Researcher: What surface does this nanobody cover on its target, a bacterial GIY-YIG domain-containing protein?

The target is: MFYTYILASKRNGTLYIGVTNNLERRIYEHKNNLIPGFTLKYNIYLLVYYEQIPEINTAIKREKQLKKWNRKWKLDLIERVNPNWNDLSLNWIPASAGMTERENDNGIGF

The starting binder is: QVQLQESGGGLVQPGGSLRLSCAASGFTDRFASMNWVRQAPGEGREWVSSIFLNDGDTYYADSVKGRFTIARDNVKNTLYLLMDSLKSDDTAVYYCARSAGFPSLNDDSPASWGQGTQVTVSS

Structure prediction before any mutation:
């Protein structure tokens, strides 16, 4: 299972788009400054949107297309599922979306 | 109230073709994509194809690439799945869904899925 995701610095803030096979571990790495580059430089850590995608090449294509989208389209996408810009990593959607179930990777140290 | 109505399924021989339709009523701007998902008897849901409304980008599962085509008629607000070179492994109930992004396959909410249309591929 693969994930495309969007981080924000704040509501209507600076956005970052990524792809990973382990969303919880990747967010932990971002928040603990373990990934050098743009998000570290600009303090971009709020998980405001993500998608589950079953195939790696589809997830990579999706990430590239999201990076090409204008800002308005990205904001609209975020607000359709997360109108309040909650950090989805802090209090996972109450239904405990499948991306948080059955993780058997060694990344669950939070 | 948003409703999705699938149609166009049927019985077809291997190598045959079908066109599935999904009529949407009560459209809202809460959704960014239209999607096809299928479920064979006794199996989980399998994502098949997606089209995104903003840019028209299309995505296909590896199992259907080159054989299936997703299309949308914006005037009729209708989603299509053109299925060519059908195989027995394509036998399933096909559902359409609207979503913000890629559909969640674990959501059992009745409001998320229509009743589906049966496609049966057998000789």
């Amino acid at each position: 299972m693969f994930y495309t995701y969007i981080l924000a610095s704040k509501r209507n803030g600076t956005l970052y788009i990524g792809v990973t096979n382990n969303l919880e571990r990747r967010i932990y790495e971002h928040k603990n400054n373990l990934i050098p580059g743009f998000t570290l430089k600009y303090n971009i850590y709020l998980l405001v949107y993500y998608e589950q995608i079953p195939e790696i090449n589809t997830a990579i294509k999706r990430e590239k297309q999201l990076k090409k989208w204008n800002r308005k389209w990205k904001l609209d996408l975020i607000e359709r599922v997360n109108p309040n810009w909650n950090d989805l990593s802090l209090n996972w959607i109450p239904a405990s979306a499948g991306m948080t179930e059955r993780e058997n990777d060694n990344g669950i140290g939070f | 109230q948003v409703q999705l109505q699938e149609s166009g399924g049927g019985l077809v021989q291997p190598g045959g073709s079908l066109r599935l339709s999904c009529a949407a009523s009560g459209f809202t701007d809460r959704f960014a994509s239209m999607n096809w998902v299928r479920q064979a008897p006794g199996e989980g849901r399998e994502w098949v194809s997606s089209i995104f409304l903003n840019d028209g980008d299309t995505y296909y599962a590896d199992s259907v690439k080159g054989r299936f085509t997703i299309a949308r008629d914006n005037v009729k607000n209708t989603l299509y799945l053109l299925m060519d070179s059908l195989k027995s492994d394509d036998t399933a109930v096909y559902y359409c869904a609207r979503s913000a992004g890629f559909p969640s396959l674990n959501d059992d909410s009745p409001a998320s899925w229509g009743q589906g249309t049966q496609v049966t591929v057998s000789s």

Modeller: A largely helical face, including T58, K61, R62, Q65, W73 and R80, with W69 in a loop. Numbering is sequential along each chain, rather than by antibody convention. All structures and binding effects here come from computation, not measurement.

Researcher: Binder Y59 in CDR2 lies against target T58, K61 and R62. Which way, if any, would Y59K move binding?

Modeller: Sharply downward in the prediction, with no reliable bound arrangement. Lysine probably gives up nonpolar packing while bringing positive charge beside two basic residues.

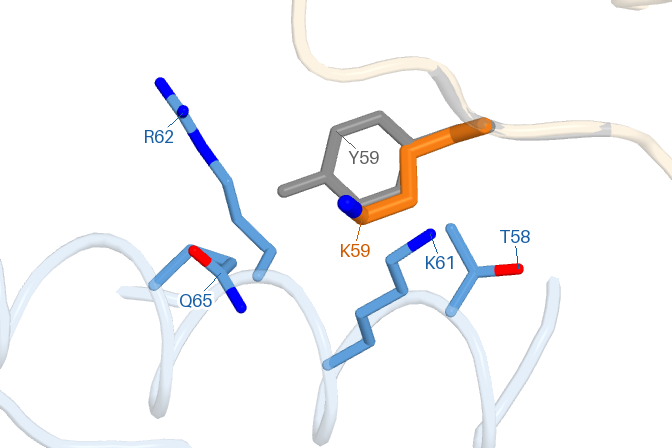
Y59K laid onto the earlier pose, with the old side chain gray, the new one orange, and target T58, K61, R62 and Q65 blue. Throughout, dashed lines are the polar contacts of just the one model drawn; a bond that most other predictions lack is treated as absent in the text.

Researcher: A100 in CDR3 only grazes target Y49, L77, R80 and V81. Would A100I be worth keeping?

Modeller: Yes, predicted binding improves, so it carries forward. Isoleucine rests against target R80 and V81, and binder F31 gains packing with L77 and R80. The larger hydrophobic side chain likely fills space that alanine leaves open.

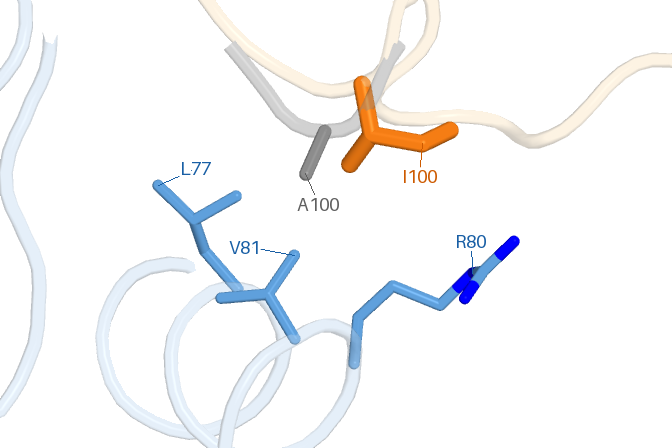
A100I with target L77, R80 and V81.

Researcher: Binder D57 contacts target Q65. Is the D57S variant a weaker or stronger partner?

Modeller: Stronger, as modelled, and it joins A100I. Serine keeps the contact, while binder D55 now meets Q65 and hydrogen-bonds to it. Removing a nearby negative charge may help D55 settle.

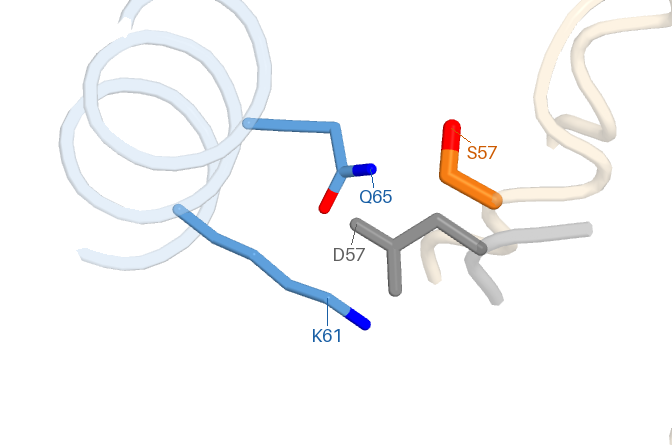
D57S beside target K61 and Q65.

Researcher: N106 in CDR3 has no lasting target contact. Does N106D make the binder less effective?

Modeller: Yes, it is predicted to bind less well. Aspartate just brushes target Q52, and binder D55 loses contact with target W73. These contacts offer no clear cause.

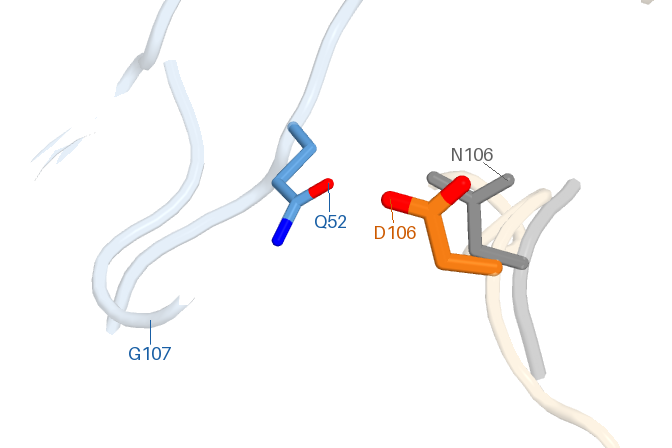
N106D with target Q52 and G107.

Researcher: Binder D107 skims the target's own N106. Could D107T cost some grip?

Modeller: No, the computed grip stays about the same, and D107 remains. Threonine finds no steady partner. Binder F102 gains contacts with target E51 and P54 but leaves R62, while binder D55 leaves target W73, so the shifts may cancel.

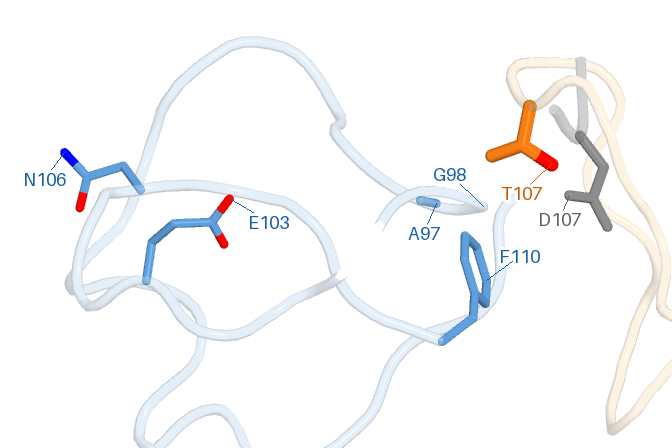
D107T with target A97, G98, E103, N106 and F110.

Researcher: Binder D55 hydrogen-bonds to target Q65 and W69 and lies against Q65 and W73. Does D55Q match, exceed or fall short of the best design so far?

Modeller: Its predicted binding falls far short. Glutamine keeps the hydrogen bonds but not the packing, and binder N54, S57 and Y59 lose target W69, Q65 and R62, respectively. The longer side chain may push CDR2 outward, and the lost charge could also matter.

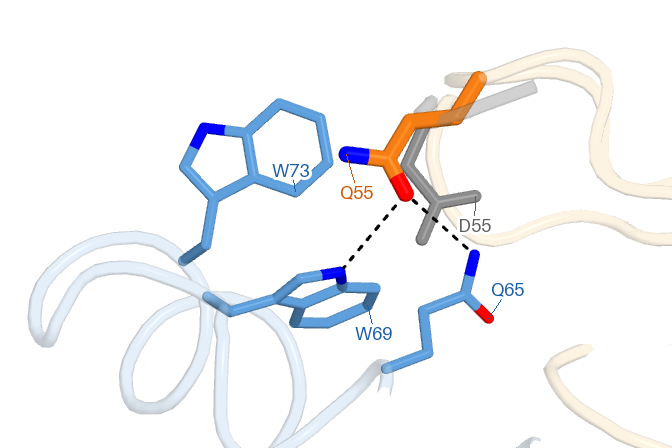
D55Q among target Q65, W69 and W73.

Researcher: G101 in CDR3 lightly touches target Y49, E51 and R62. In what direction, if any, would G101L shift binding?

Modeller: Steeply downward, by prediction, and no dependable pose emerges. Leucine may crowd this spot or restrict a backbone shape that glycine allows.

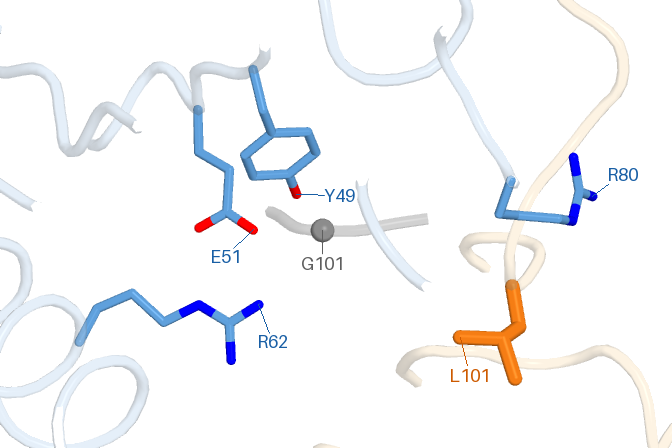
G101L laid onto the earlier pose, with target Y49, E51, R62 and R80.

Researcher: Binder P103 makes glancing contact with target Q52. If P103D were adopted, would it be worth keeping?

Modeller: No, expected binding declines greatly, and the binder's placement becomes uncertain. Since proline touches so little, its value may lie in holding CDR3 in shape.

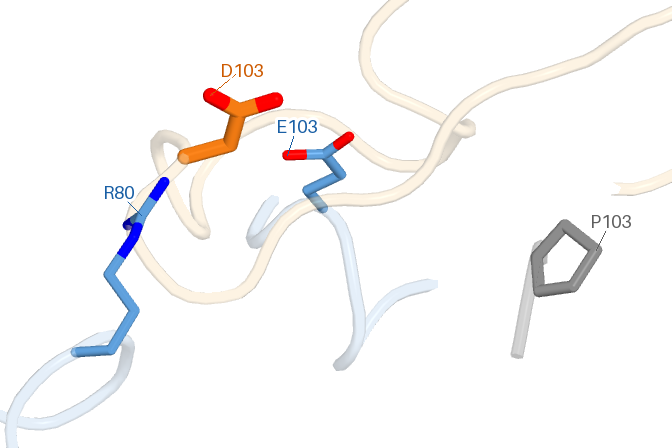
P103D laid onto the earlier pose, with target R80 and E103.

Researcher: Back at binder D55, with its hydrogen bonds to target Q65 and W69, does D55I make a weaker or stronger partner?

Modeller: Much weaker, the prediction suggests. Isoleucine touches target Q65 and W73, but its side chain cannot hydrogen-bond, and binder N54 and S57 again lose their contacts. Together with D55Q, this suggests the site needs aspartate's short, charged shape.

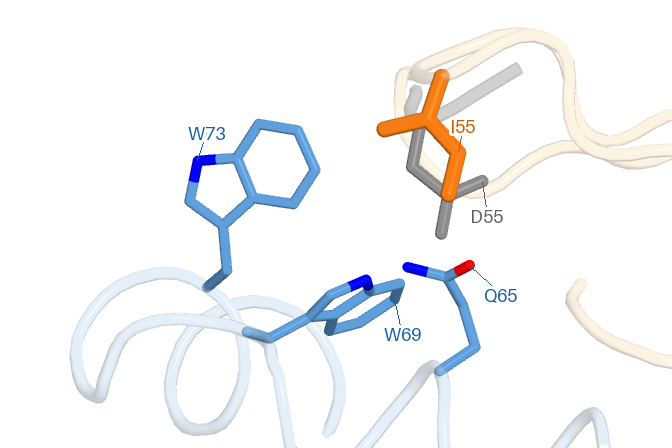
D55I among target Q65, W69 and W73.

Researcher: The binder's own T58, in CDR2, makes a backbone hydrogen bond to target K61. Does T58Q render the binder less effective?

Modeller: No, it is predicted to be about equally effective, and threonine stays. The bond to target K61 persists with glutamine, probably because it relies on the backbone rather than the side chain.

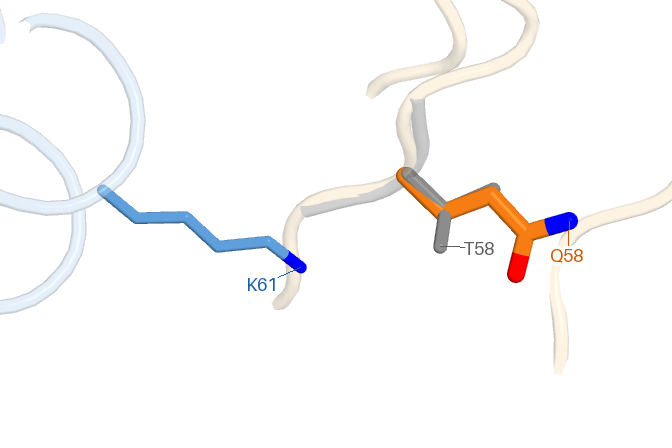
T58Q beside target K61.

Researcher: Binder N54 leans on target W69. Could N54I cost the binder some of its grip?

Modeller: No, the computed grip tightens, so the mutation is kept alongside A100I and D57S. Isoleucine reaches both target W69 and W73, taking over the latter from binder D55, and binder F102 picks up target E51. A nonpolar side chain plausibly suits the tryptophan rings better than an amide.

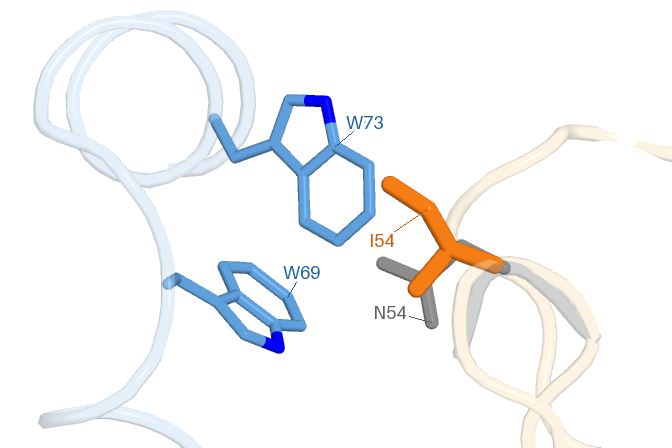
N54I beside target W69 and W73.

Researcher: Binder S57 sits against target Q65. Does S57I match, exceed or fall short of the best design so far?

Modeller: It roughly matches it in modelled binding, and serine stays. Isoleucine touches Q65 too, which suggests the earlier gain here comes from removing aspartate rather than from anything special about serine.

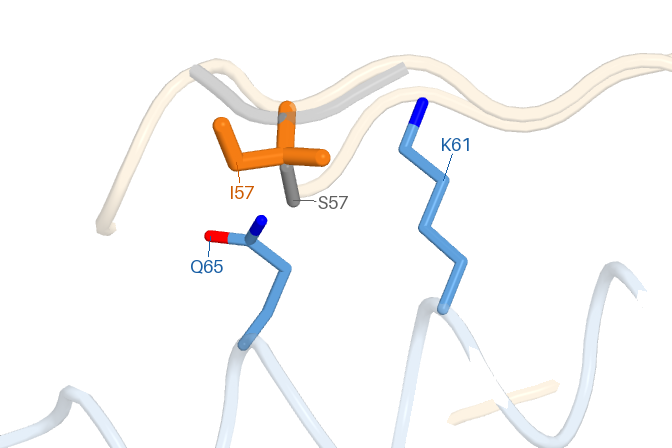
S57I beside target K61 and Q65.

Researcher: Binder G101 still grazes target Y49, E51 and R62. With N54I present, which way, if any, would G101L move binding?

Modeller: Downward in the prediction, though less severely than before. This time there is a bound pose, with leucine against target Y49. That contact apparently does not repay the loss of glycine's small size or flexibility.

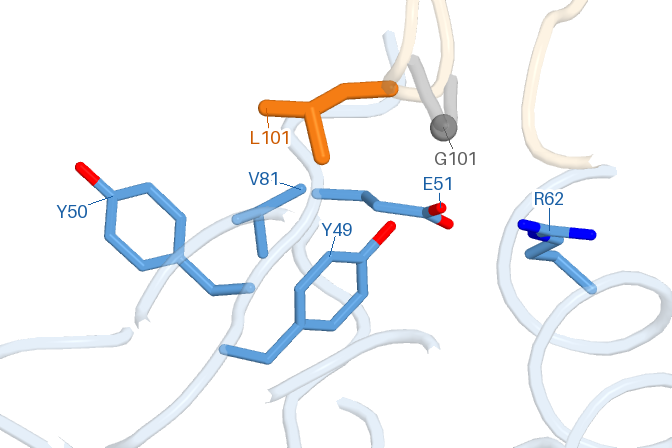
G101L with target Y49, Y50, E51, R62 and V81.

Researcher: R30 in CDR1 lies against target D76 and forms a salt bridge with it. Would R30G be worth adopting?

Modeller: No, predicted binding declines with it. Glycine makes no lasting contact, and binder F31 and D55 lose packing with target R80 and Q65, respectively. The charge pair probably helps anchor this edge of the interface.

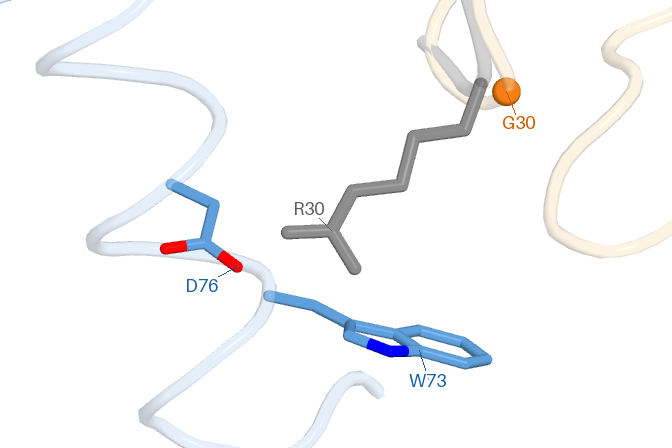
R30G with target W73 and D76.

Researcher: F27, also in CDR1, has no steady contact with the target. Is the F27L variant a weaker or stronger partner?

Modeller: Neither, as computed, so F27 stays. Leucine also remains off the interface. Binder R98 comes near the like-charged target R80, apparently at little cost.

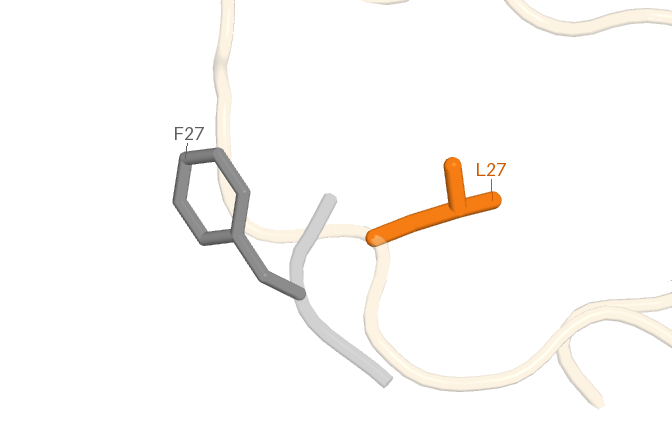
F27L with the old binder laid onto the new pose and no target residue close enough to draw.

Researcher: Binder Y59 still rests on target T58, K61 and R62. Does Y59L make the binder less effective?

Modeller: No, about equally effective as modelled, and tyrosine is retained. Leucine covers the same residues. Hydrogen bonding to target Q65 passes from binder D55 to S57 and the backbone of binder T58; D55 regains target W73, and binder W47 loses target P54. Set beside Y59K, this suggests that uncharged packing matters more than the aromatic ring.

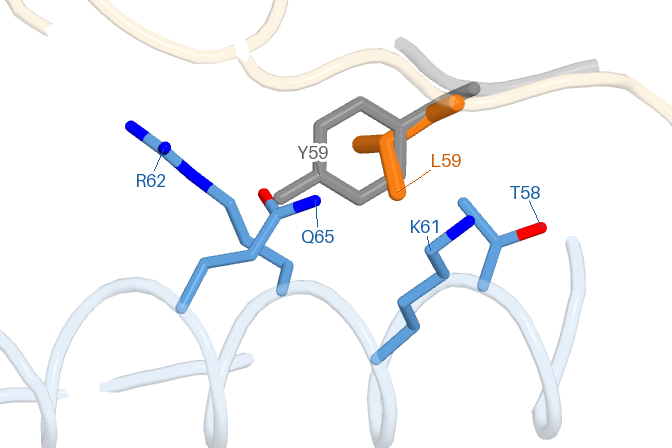
Y59L with target T58, K61, R62 and Q65.

Researcher: F102 in CDR3 nestles against target E51, I53, P54 and T58, with a backbone hydrogen bond to E51. Could F102T cost some grip?

Modeller: Yes, the grip loosens greatly in the prediction, which yields no trustworthy pose. Threonine is probably too small and polar to replace the ring across this patch.

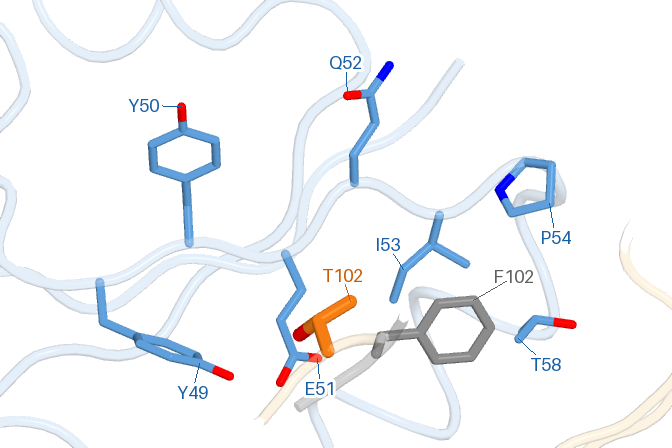
F102T laid onto the earlier pose, with target residues including E51, I53, P54 and T58.

Researcher: Which design ranks highest overall?

Modeller: N54I+D57S+A100I, with a confidently modelled interface and far better predicted binding than the start.

Its sequence is: QVQLQESGGGLVQPGGSLRLSCAASGFTDRFASMNWVRQAPGEGREWVSSIFLIDGSTYYADSVKGRFTIARDNVKNTLYLLMDSLKSDDTAVYYCARSIGFPSLNDDSPASWGQGTQVTVSS

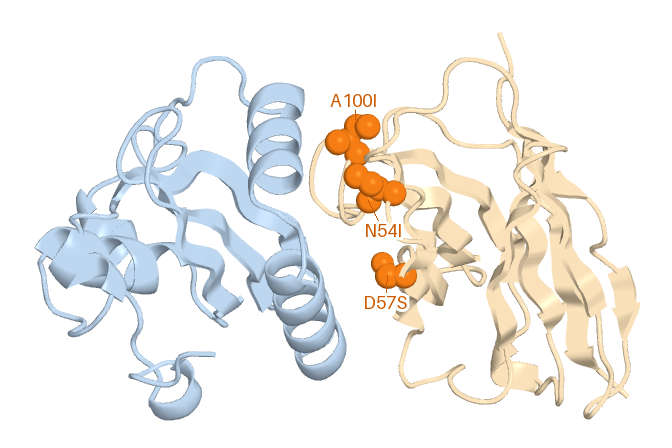
The whole final complex, with the target pale blue, the binder pale orange and side chains that differ from the start as orange spheres.

Researcher: What does this target want from a binder?

Modeller: The predictions favor hydrophobic side chains at binder 54, against target W69 and W73, and at 100, against R80 and V81. They favor phenylalanine at 102 over the target's I53 patch, and tyrosine or leucine at 59. The preferred polar anchors are binder D55, facing target Q65 and W69, and binder R30, paired with target D76. Binder 57 does well uncharged, as serine or isoleucine. Within the binder, the predictions argue against lysine at 59, aspartate at 106, and replacing G101 or P103, which touch little but probably shape CDR3.